Side-chain edits in a minibinder against a fly bee-milk protein

This site posed a problem of mixed chemistry: nonpolar side chains on strands and loops lay among charged groups and exposed backbone. A binder had to cover the oily surface without stranding polar atoms away from water. The target was a bee-milk protein from Schizophora, possibly a single domain of it, and the binder was a helical protein of 94 residues.

Target sequence: MVAIGTVLCFFCCFNVTRAWLLAQCGLNESYRVLHLSTHFARVFLSITVESNNFPTLIETQWPDNYLPALAPILYPRREAHANGVHTDCGLIQQATWSQVDSLSRLWVMDMGWSGYNDQADQLTCNPKLLVFDLIRNNLEVLRIDCGKYIRADGNSQVLDIGLGPRTSPCGSEKFLYFVLSDDSHLYAYDILEQRWHHKQLKSKKYSTISEFLPIKPRDLTFNIGGEILISDEDGNLYTAPNIFHNSTLLRSDTIEMFLLGTLLGPTRGLMVDPYGILFYVVTKFGAVVRCEYKEHITTEDSEIIHMTSKNIQQIFFGSEGSVWLLSDRWLRPHDQCISDY

Starting binder: MSFFFFFDLGFSPSDAKKLLKLLEAFSKDSGPDFKKLQKLLKRLKFDNKKNKKFYLFVQRFLSQLEEAENPKERKRVIRFYIALLKHLLRRQER

Folding the sequences together gives this model.
């Protein structure tokens, strides 16, 4: 073992050579960062505060050695936020996730709000997706009500969400996907056709069972060929062809998934690099894990590549393909050793 | 959950390999006796209290095994420590 301070470059058009403490962006200790996304030097943070959900979506920029930490800016602007007053459901209530698509548009999941006012009337703002054009002055270009499938009252939680594969190297993403707690379905929103699809996930988990049984998904990603990859609450990994890209197969109400095998535990942040290598987090143990994809996966195919005593909220790929993590209040490459203790 | 960060093995590869073999055998048991494993780990910890890093490793493992709420979670802890021991052994060989 050698804890070499190897400097890894983050090539999303912004060469960050070292770990970065998020407090330098003006976030005090009462804030929890839920998720981040980036577009070149721009960083979009979904955050929460213990007593309310304001601020909930901020923008900052990736620091370098010569620039001081920047004060956070409410994204896209202060007037777009509910600011703890949940009377205008058109405003951002509780941003929990964001992702930049191939058209330089920021997708934001707003989980809405549910509660009572002084008159004991129940007030509900449905979860929604908001899309902002990063090139055209952060103009909101799309708004999608998710209330048909996602409840604001907390009884149904989005366990994972993400943009699917592009239709071609020069194309754009065709669907946005998500999976919910206590639900065996994969939901897909057709971006161009503006239409919802959902299909039940099923698998033959044992060779002796003639029936497909529902899968309770936890994590979702796509392999380099566009195949659907799902991990479940027990740490099993499944695959299927992406039937949403085949108009004939869209008529089916189910996706029959093939069981690939077993991971080290229930996952978070499941993702695939350009070489087909799986990466995931086992949050209970603070472990970032690498797993080579193949038809029969055992725990021996999983290799721990990083461990920390801190909570790991997210992993993501840097521009050169290195694995980075958002852990506690740090952004860093997985192989950079810093004082965790 | 707080977890001791293990840069390297810090104790004999022989002890690590013996623990690994024990855990691998235990993980293949269709109806594992977790109380027996806990007793073995407590004895192993006591017998090696002078080997500080091995003691801490076993103490942490035992603590996480005892915190597990059901047999499924206990199996996950065992599987994870198998992977951890393999990870640390590989790092020592490099």

All structures and outcomes were computed, so laboratory measurements could tell a different story. At the start, the binder's fifth helix lay across target Leu264, Phe285, Ala287, Ile304 and Met307, with salt bridges to Asp234, Glu300 and Glu303. Helices 1 and 4 touched the margins. Each round edited the running best and was compared with it; edited residues always belong to the binder.

Round 1 introduced Phe4Ala/His87Phe. Phe4, in helix 1, had no steady target contact, while His87, in helix 5, rested on target Ile304 and hydrogen-bonded to its backbone. The result was a better predicted binder and became the running best. The pose shifted, Ala4 grazed target Ser309, and Phe87 lay along Ile304, Ile305, His306 and Met307. Broader nonpolar coverage of this strand probably outweighed the lost hydrogen bond, although neither edit was tested alone.

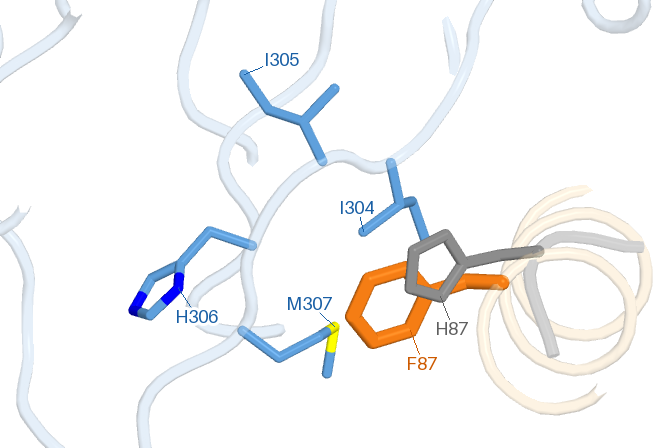
His87Phe beside target Ile304, Ile305, His306 and Met307, with the old side chain gray, the new one orange and target residues blue. Each close-up shows one of several predicted models, with close polar atoms joined by dashes; the text counts only contacts that most of the models share.

Round 2 tried Phe7Tyr/Phe87Leu. Phe7, in helix 1, had touched target Met307 and Thr308, and Phe87 had covered the strand from Ile304 to Met307. The modelled interaction got weaker, and the pair was dropped. No reliable pose emerged. Leucine may have covered too little of the strand, or the tyrosine hydroxyl may have been hard to accommodate.

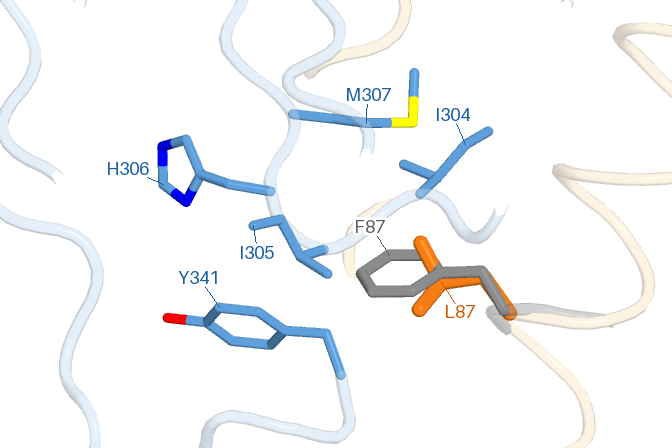
Phe87Leu with target Ile304 through Met307 and Tyr341.

Round 3 combined Phe3Ala/Lys72Glu/Arg76Lys/Phe87His. Phe3 had leaned on target Lys284 and Phe285. In helix 5, Lys72 had formed a salt bridge with target Asp234, Arg76 had bonded to that residue's backbone and touched Gly265, and Phe87 had covered the strand. The set was predicted to diminish binding and was discarded. The binder's placement became uncertain. Glutamate facing Asp234 might have been repelled, and histidine reversed an earlier edit, but the effects could not be separated.

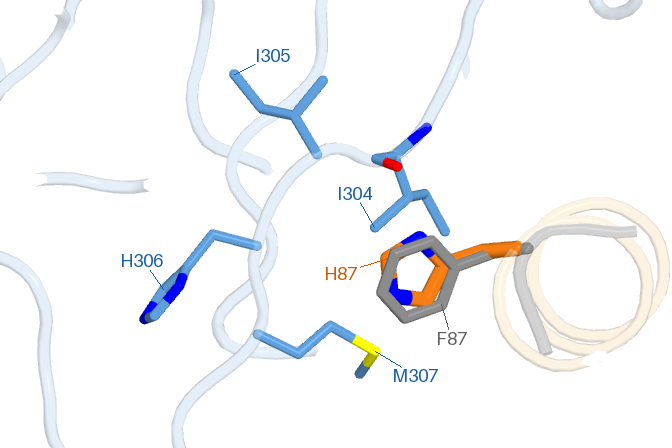
Phe87His with target Ile304, Ile305, His306 and Met307.

Round 4 made Gln64Phe/Phe80Leu. Gln64, in helix 4, had only brushed target Phe285, whereas Phe80, in helix 5, sat among Leu264, Phe285, Ala287, Ile304 and Met307. This was a poorer predicted binder and was not kept. It lacked a dependable pose. Leucine plausibly underfilled the nonpolar patch, though the added ring at 64 could also have interfered.

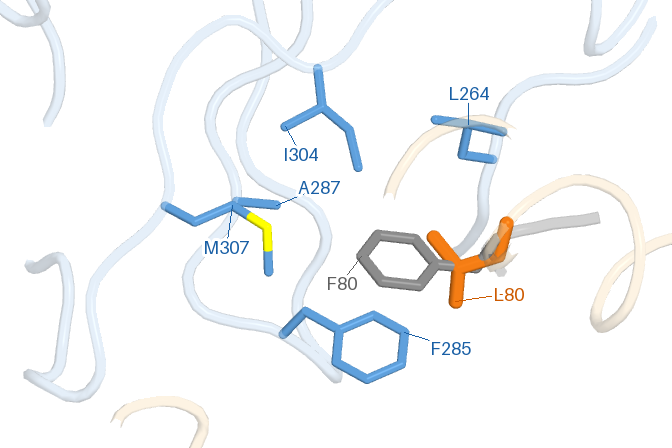
Phe80Leu with target Leu264, Phe285, Ala287, Ile304 and Met307.

Round 5 tested Ser2Asn/Lys72Arg. Ser2, in the opening loop, had grazed target Ser309, and Lys72 had paired with Asp234. Predicted binding stayed about level, so the running best stood. Asn2 made the same glancing contact and Arg72 kept the salt bridge, suggesting that either positive side chain could serve this acid.

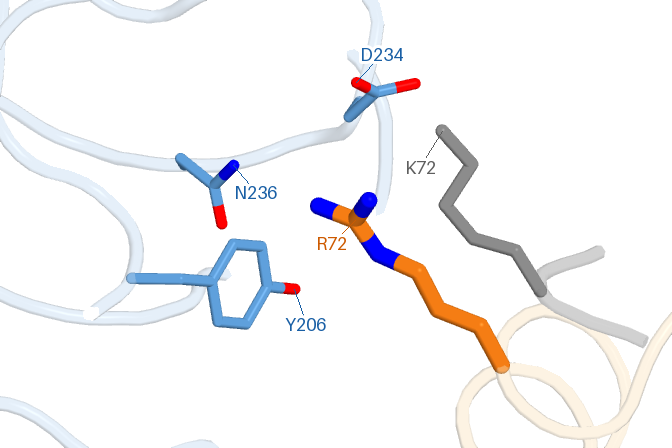
Lys72Arg with target Tyr206, Asp234 and Asn236.

Round 6 brought Phe80Gln/Arg90His. Phe80 had occupied the nonpolar patch, and Arg90, late in helix 5, had made a salt bridge with target Glu303 and a hydrogen bond to the Ile304 backbone. The edits weakened the modelled interaction and were set aside. In a shifted pose, Gln80 bonded to the target Leu264 backbone and retained only Leu264 and Phe285 as packing partners. His90 had no steady contact, and Lys72 lost its salt bridge. New contacts from binder Arg79 and Leu84 apparently could not offset these losses.

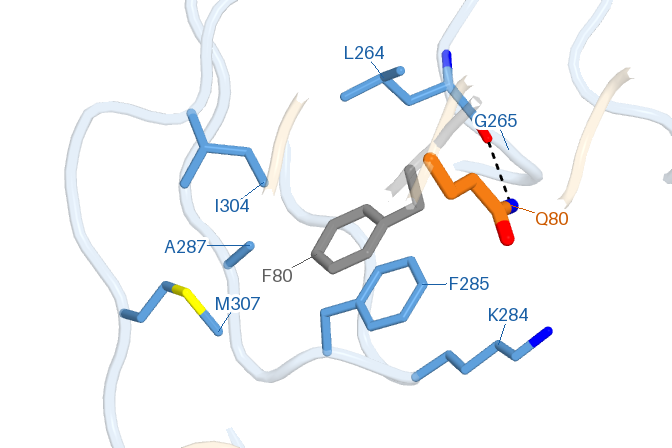
Phe80Gln with target Leu264, Phe285, Ala287, Ile304 and Met307 among the residues drawn.

Round 7 applied Arg79Leu/Phe80Val/Ala83Val/Leu84Thr, all in helix 5. Arg79 had touched target Thr299, Phe80 the nonpolar patch, Ala83 Leu264 and Ile304, and Leu84 Met307. The variant was a far poorer predicted binder and was abandoned. It could not be placed with confidence. Valine and threonine branch close to the backbone and suit helices poorly, so the set may have disturbed the helix as well as removing a central ring.

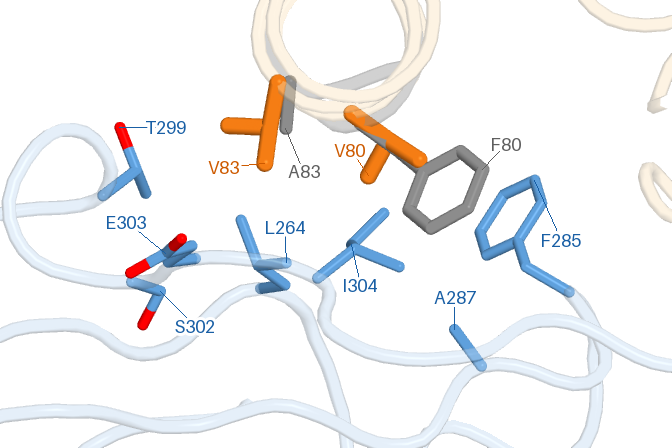
Phe80Val/Ala83Val with target Leu264, Phe285, Ala287, Thr299 and Ile304 among the residues drawn.

Round 8 consisted of Phe3Asp, at the helix 1 position that had leaned on target Lys284 and Phe285. The modelled interaction was essentially unchanged, and the edit was not adopted. The pose moved, leaving Asp3 just within reach of target Ser309, against which binder Phe5 now rested. The ring at 3 therefore seemed dispensable.

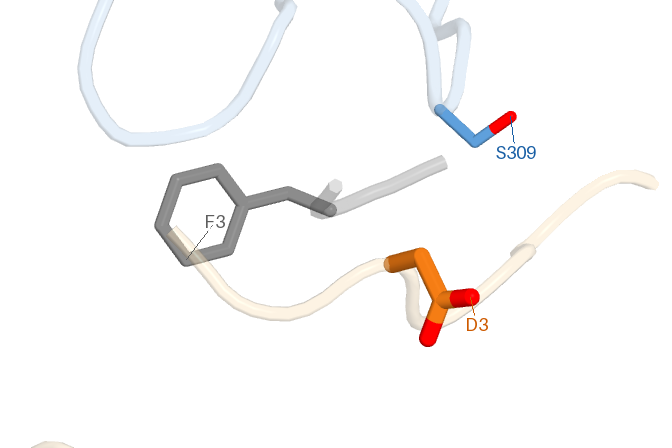
Phe3Asp near target Ser309, with the old binder laid onto the new pose.

Round 9 examined Arg79Gly, at the helix 5 position that had rested on target Thr299. This was predicted to boost binding greatly, and it became the running best. Gly79 only skimmed target Leu264 and Thr299. Binder Lys72 traded its Asp234 salt bridge for a hydrogen bond to Asn236, and Phe80 lost touch with Ala287. These contacts did not explain so large a gain. Removing a bulky, charged side chain may have relieved crowding, despite glycine's usual cost to a helix.

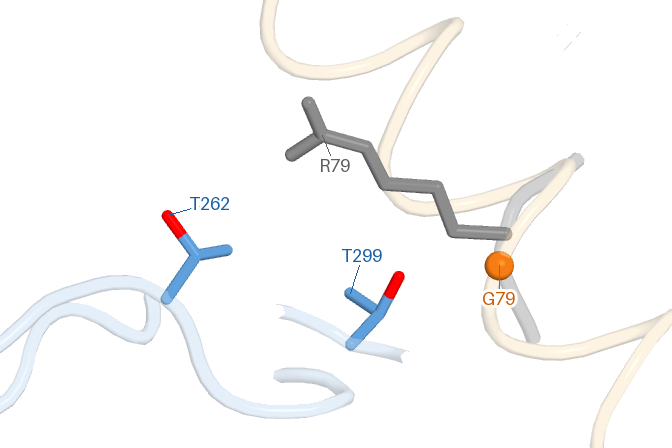
Arg79Gly with target Thr262 and Thr299.

Round 10 paired Ala83Val with Phe87Ala. Ala83 had sat against target Leu264 and Ile304, and Phe87 along Ile304 through Met307. The modelled interaction got much weaker, and the running best was retained. No trustworthy pose remained. Alanine could hardly replace the ring's coverage, and valine may have crowded position 83, but either edit might have been responsible.

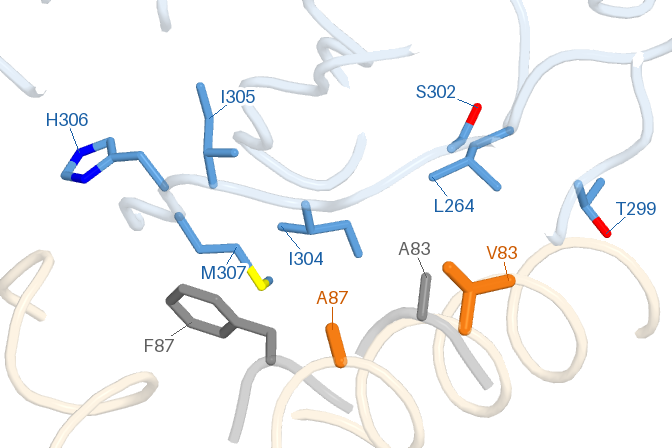
Ala83Val/Phe87Ala with target Leu264 and Ile304 through Met307 among the residues drawn.

Round 11 made Gln64Asn, shortening a helix 4 side chain that lay against target Phe285. Predicted binding hardly moved, and glutamine stayed. Asn64 only brushed Phe285, while binder Arg76 gained a hydrogen bond to the target Gly235 backbone and Phe7 left Ser309. These peripheral changes were presumably minor or offset one another.

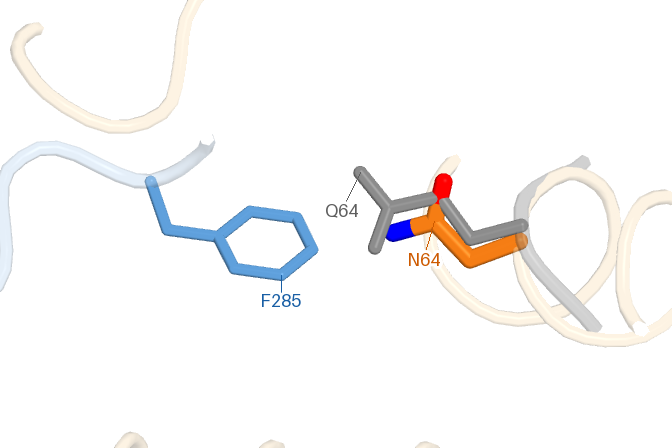
Gln64Asn beside target Phe285.

Round 12 tested Ser63Lys, at a helix 4 position without steady target contact. The variant was neither a better nor a poorer predicted binder and was not carried forward. Lys63 also stayed clear of the target, which probably explained the indifference, although binder Arg76 again reached the Gly235 backbone.

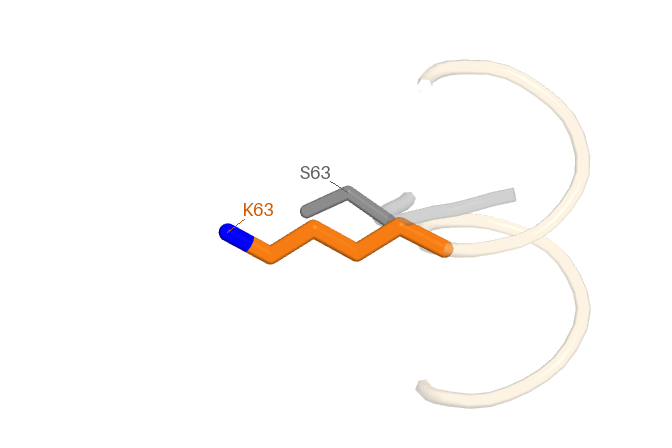
Ser63Lys, with no target residue near enough to be drawn.

Round 13 combined Asp8Tyr/Lys72His/Arg76Ile/Tyr81Phe. Asp8, in helix 1, and Tyr81, in helix 5, had no steady target partners. Lys72 had hydrogen-bonded to target Asn236, and Arg76 had bonded to the Asp234 backbone and touched Leu264. The modelled interaction got stronger, making this the running best. His72 kept the Asn236 bond, added one to the Asp234 backbone and nestled against target Tyr206 and Thr262, while Ile76 met Thr262 and Leu264. Binder Gln64 and Glu67 engaged target Lys284, and Phe80 regained Ala287. Tyr8 and Phe81 stayed off the interface. A closer fit at 72 and 76 was a plausible cause, though no edit was isolated.

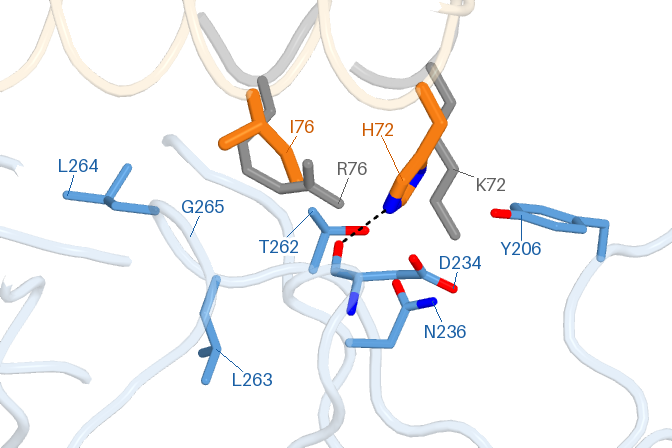
Lys72His/Arg76Ile with target Tyr206, Asp234, Asn236, Thr262 and Leu264 among the residues drawn.

Round 14 tried Leu84Phe, at the helix 5 position that rested on target Met307. It gave a poorer predicted binder, so leucine was kept. Phe84 still touched Met307 but found no new partner, and the salt bridge from binder Glu67 to target Lys284 disappeared. The larger ring may have nudged the binder out of its seat.

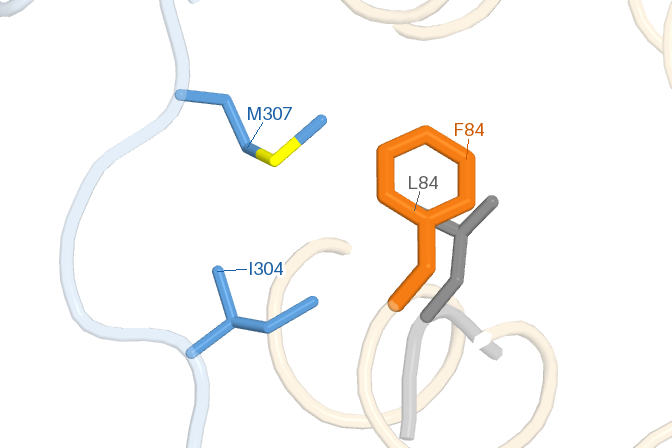
Leu84Phe with target Ile304 and Met307.

Round 15 made Lys75Gly/Leu84Phe. Lys75, in helix 5, had no steady target contact, and Leu84 lay on Met307. The pair was predicted to diminish binding and was rejected. Gly75 made no steady contact either, while Phe84 left Met307 and only grazed Ile304. This agreed with a poor fit for the ring, though glycine might also have loosened the helix.

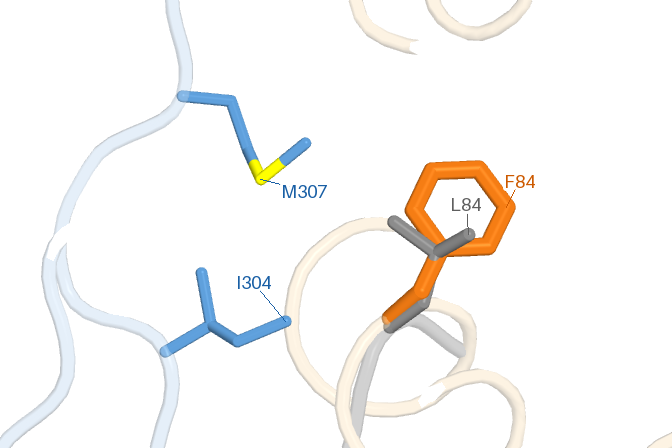
Leu84Phe, from the paired variant, with target Ile304 and Met307.

The overall best came from round 13 and carried Phe4Ala/Asp8Tyr/Lys72His/Arg76Ile/Arg79Gly/Tyr81Phe/His87Phe. It was a far better predicted binder than the start, with a confidently modelled interface.

Final binder: MSFAFFFYLGFSPSDAKKLLKLLEAFSKDSGPDFKKLQKLLKRLKFDNKKNKKFYLFVQRFLSQLEEAENPHERKIVIGFFIALLKFLLRRQER

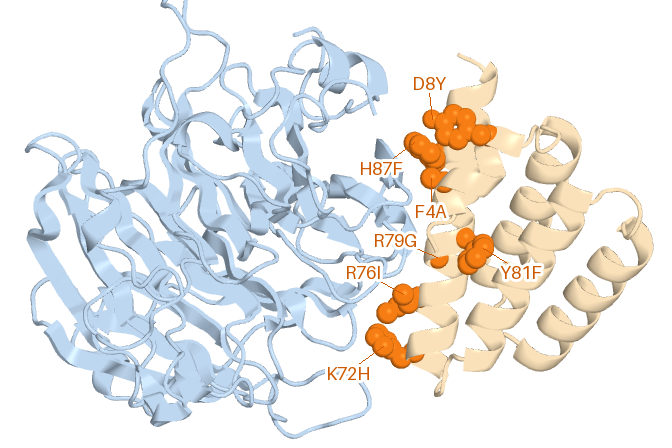
The whole final complex, with the target pale blue, the binder pale orange and side chains that differ from the start as orange spheres.

Overall, the predictions favored an interface carried by helix 5, with phenylalanine at 80 on the target's Leu264 and Phe285 patch and at 87 along the Ile304 to Met307 strand. Around these rings they favored alanine at 83, leucine at 84 and, most clearly, glycine rather than arginine at 79. The preferred polar contacts lay at the edges: His72, beside nonpolar Ile76, bonded to target Asp234 and Asn236, Arg90 paired with Glu303, and Gln64 and Glu67 held Lys284. Positions 2, 3 and 63 tolerated the edits tried. The predictions disfavored phenylalanine at 84 and, on evidence from combined edits only, smaller or polar residues at 80 and 87, valine at 83, glutamate at 72 and histidine at 90.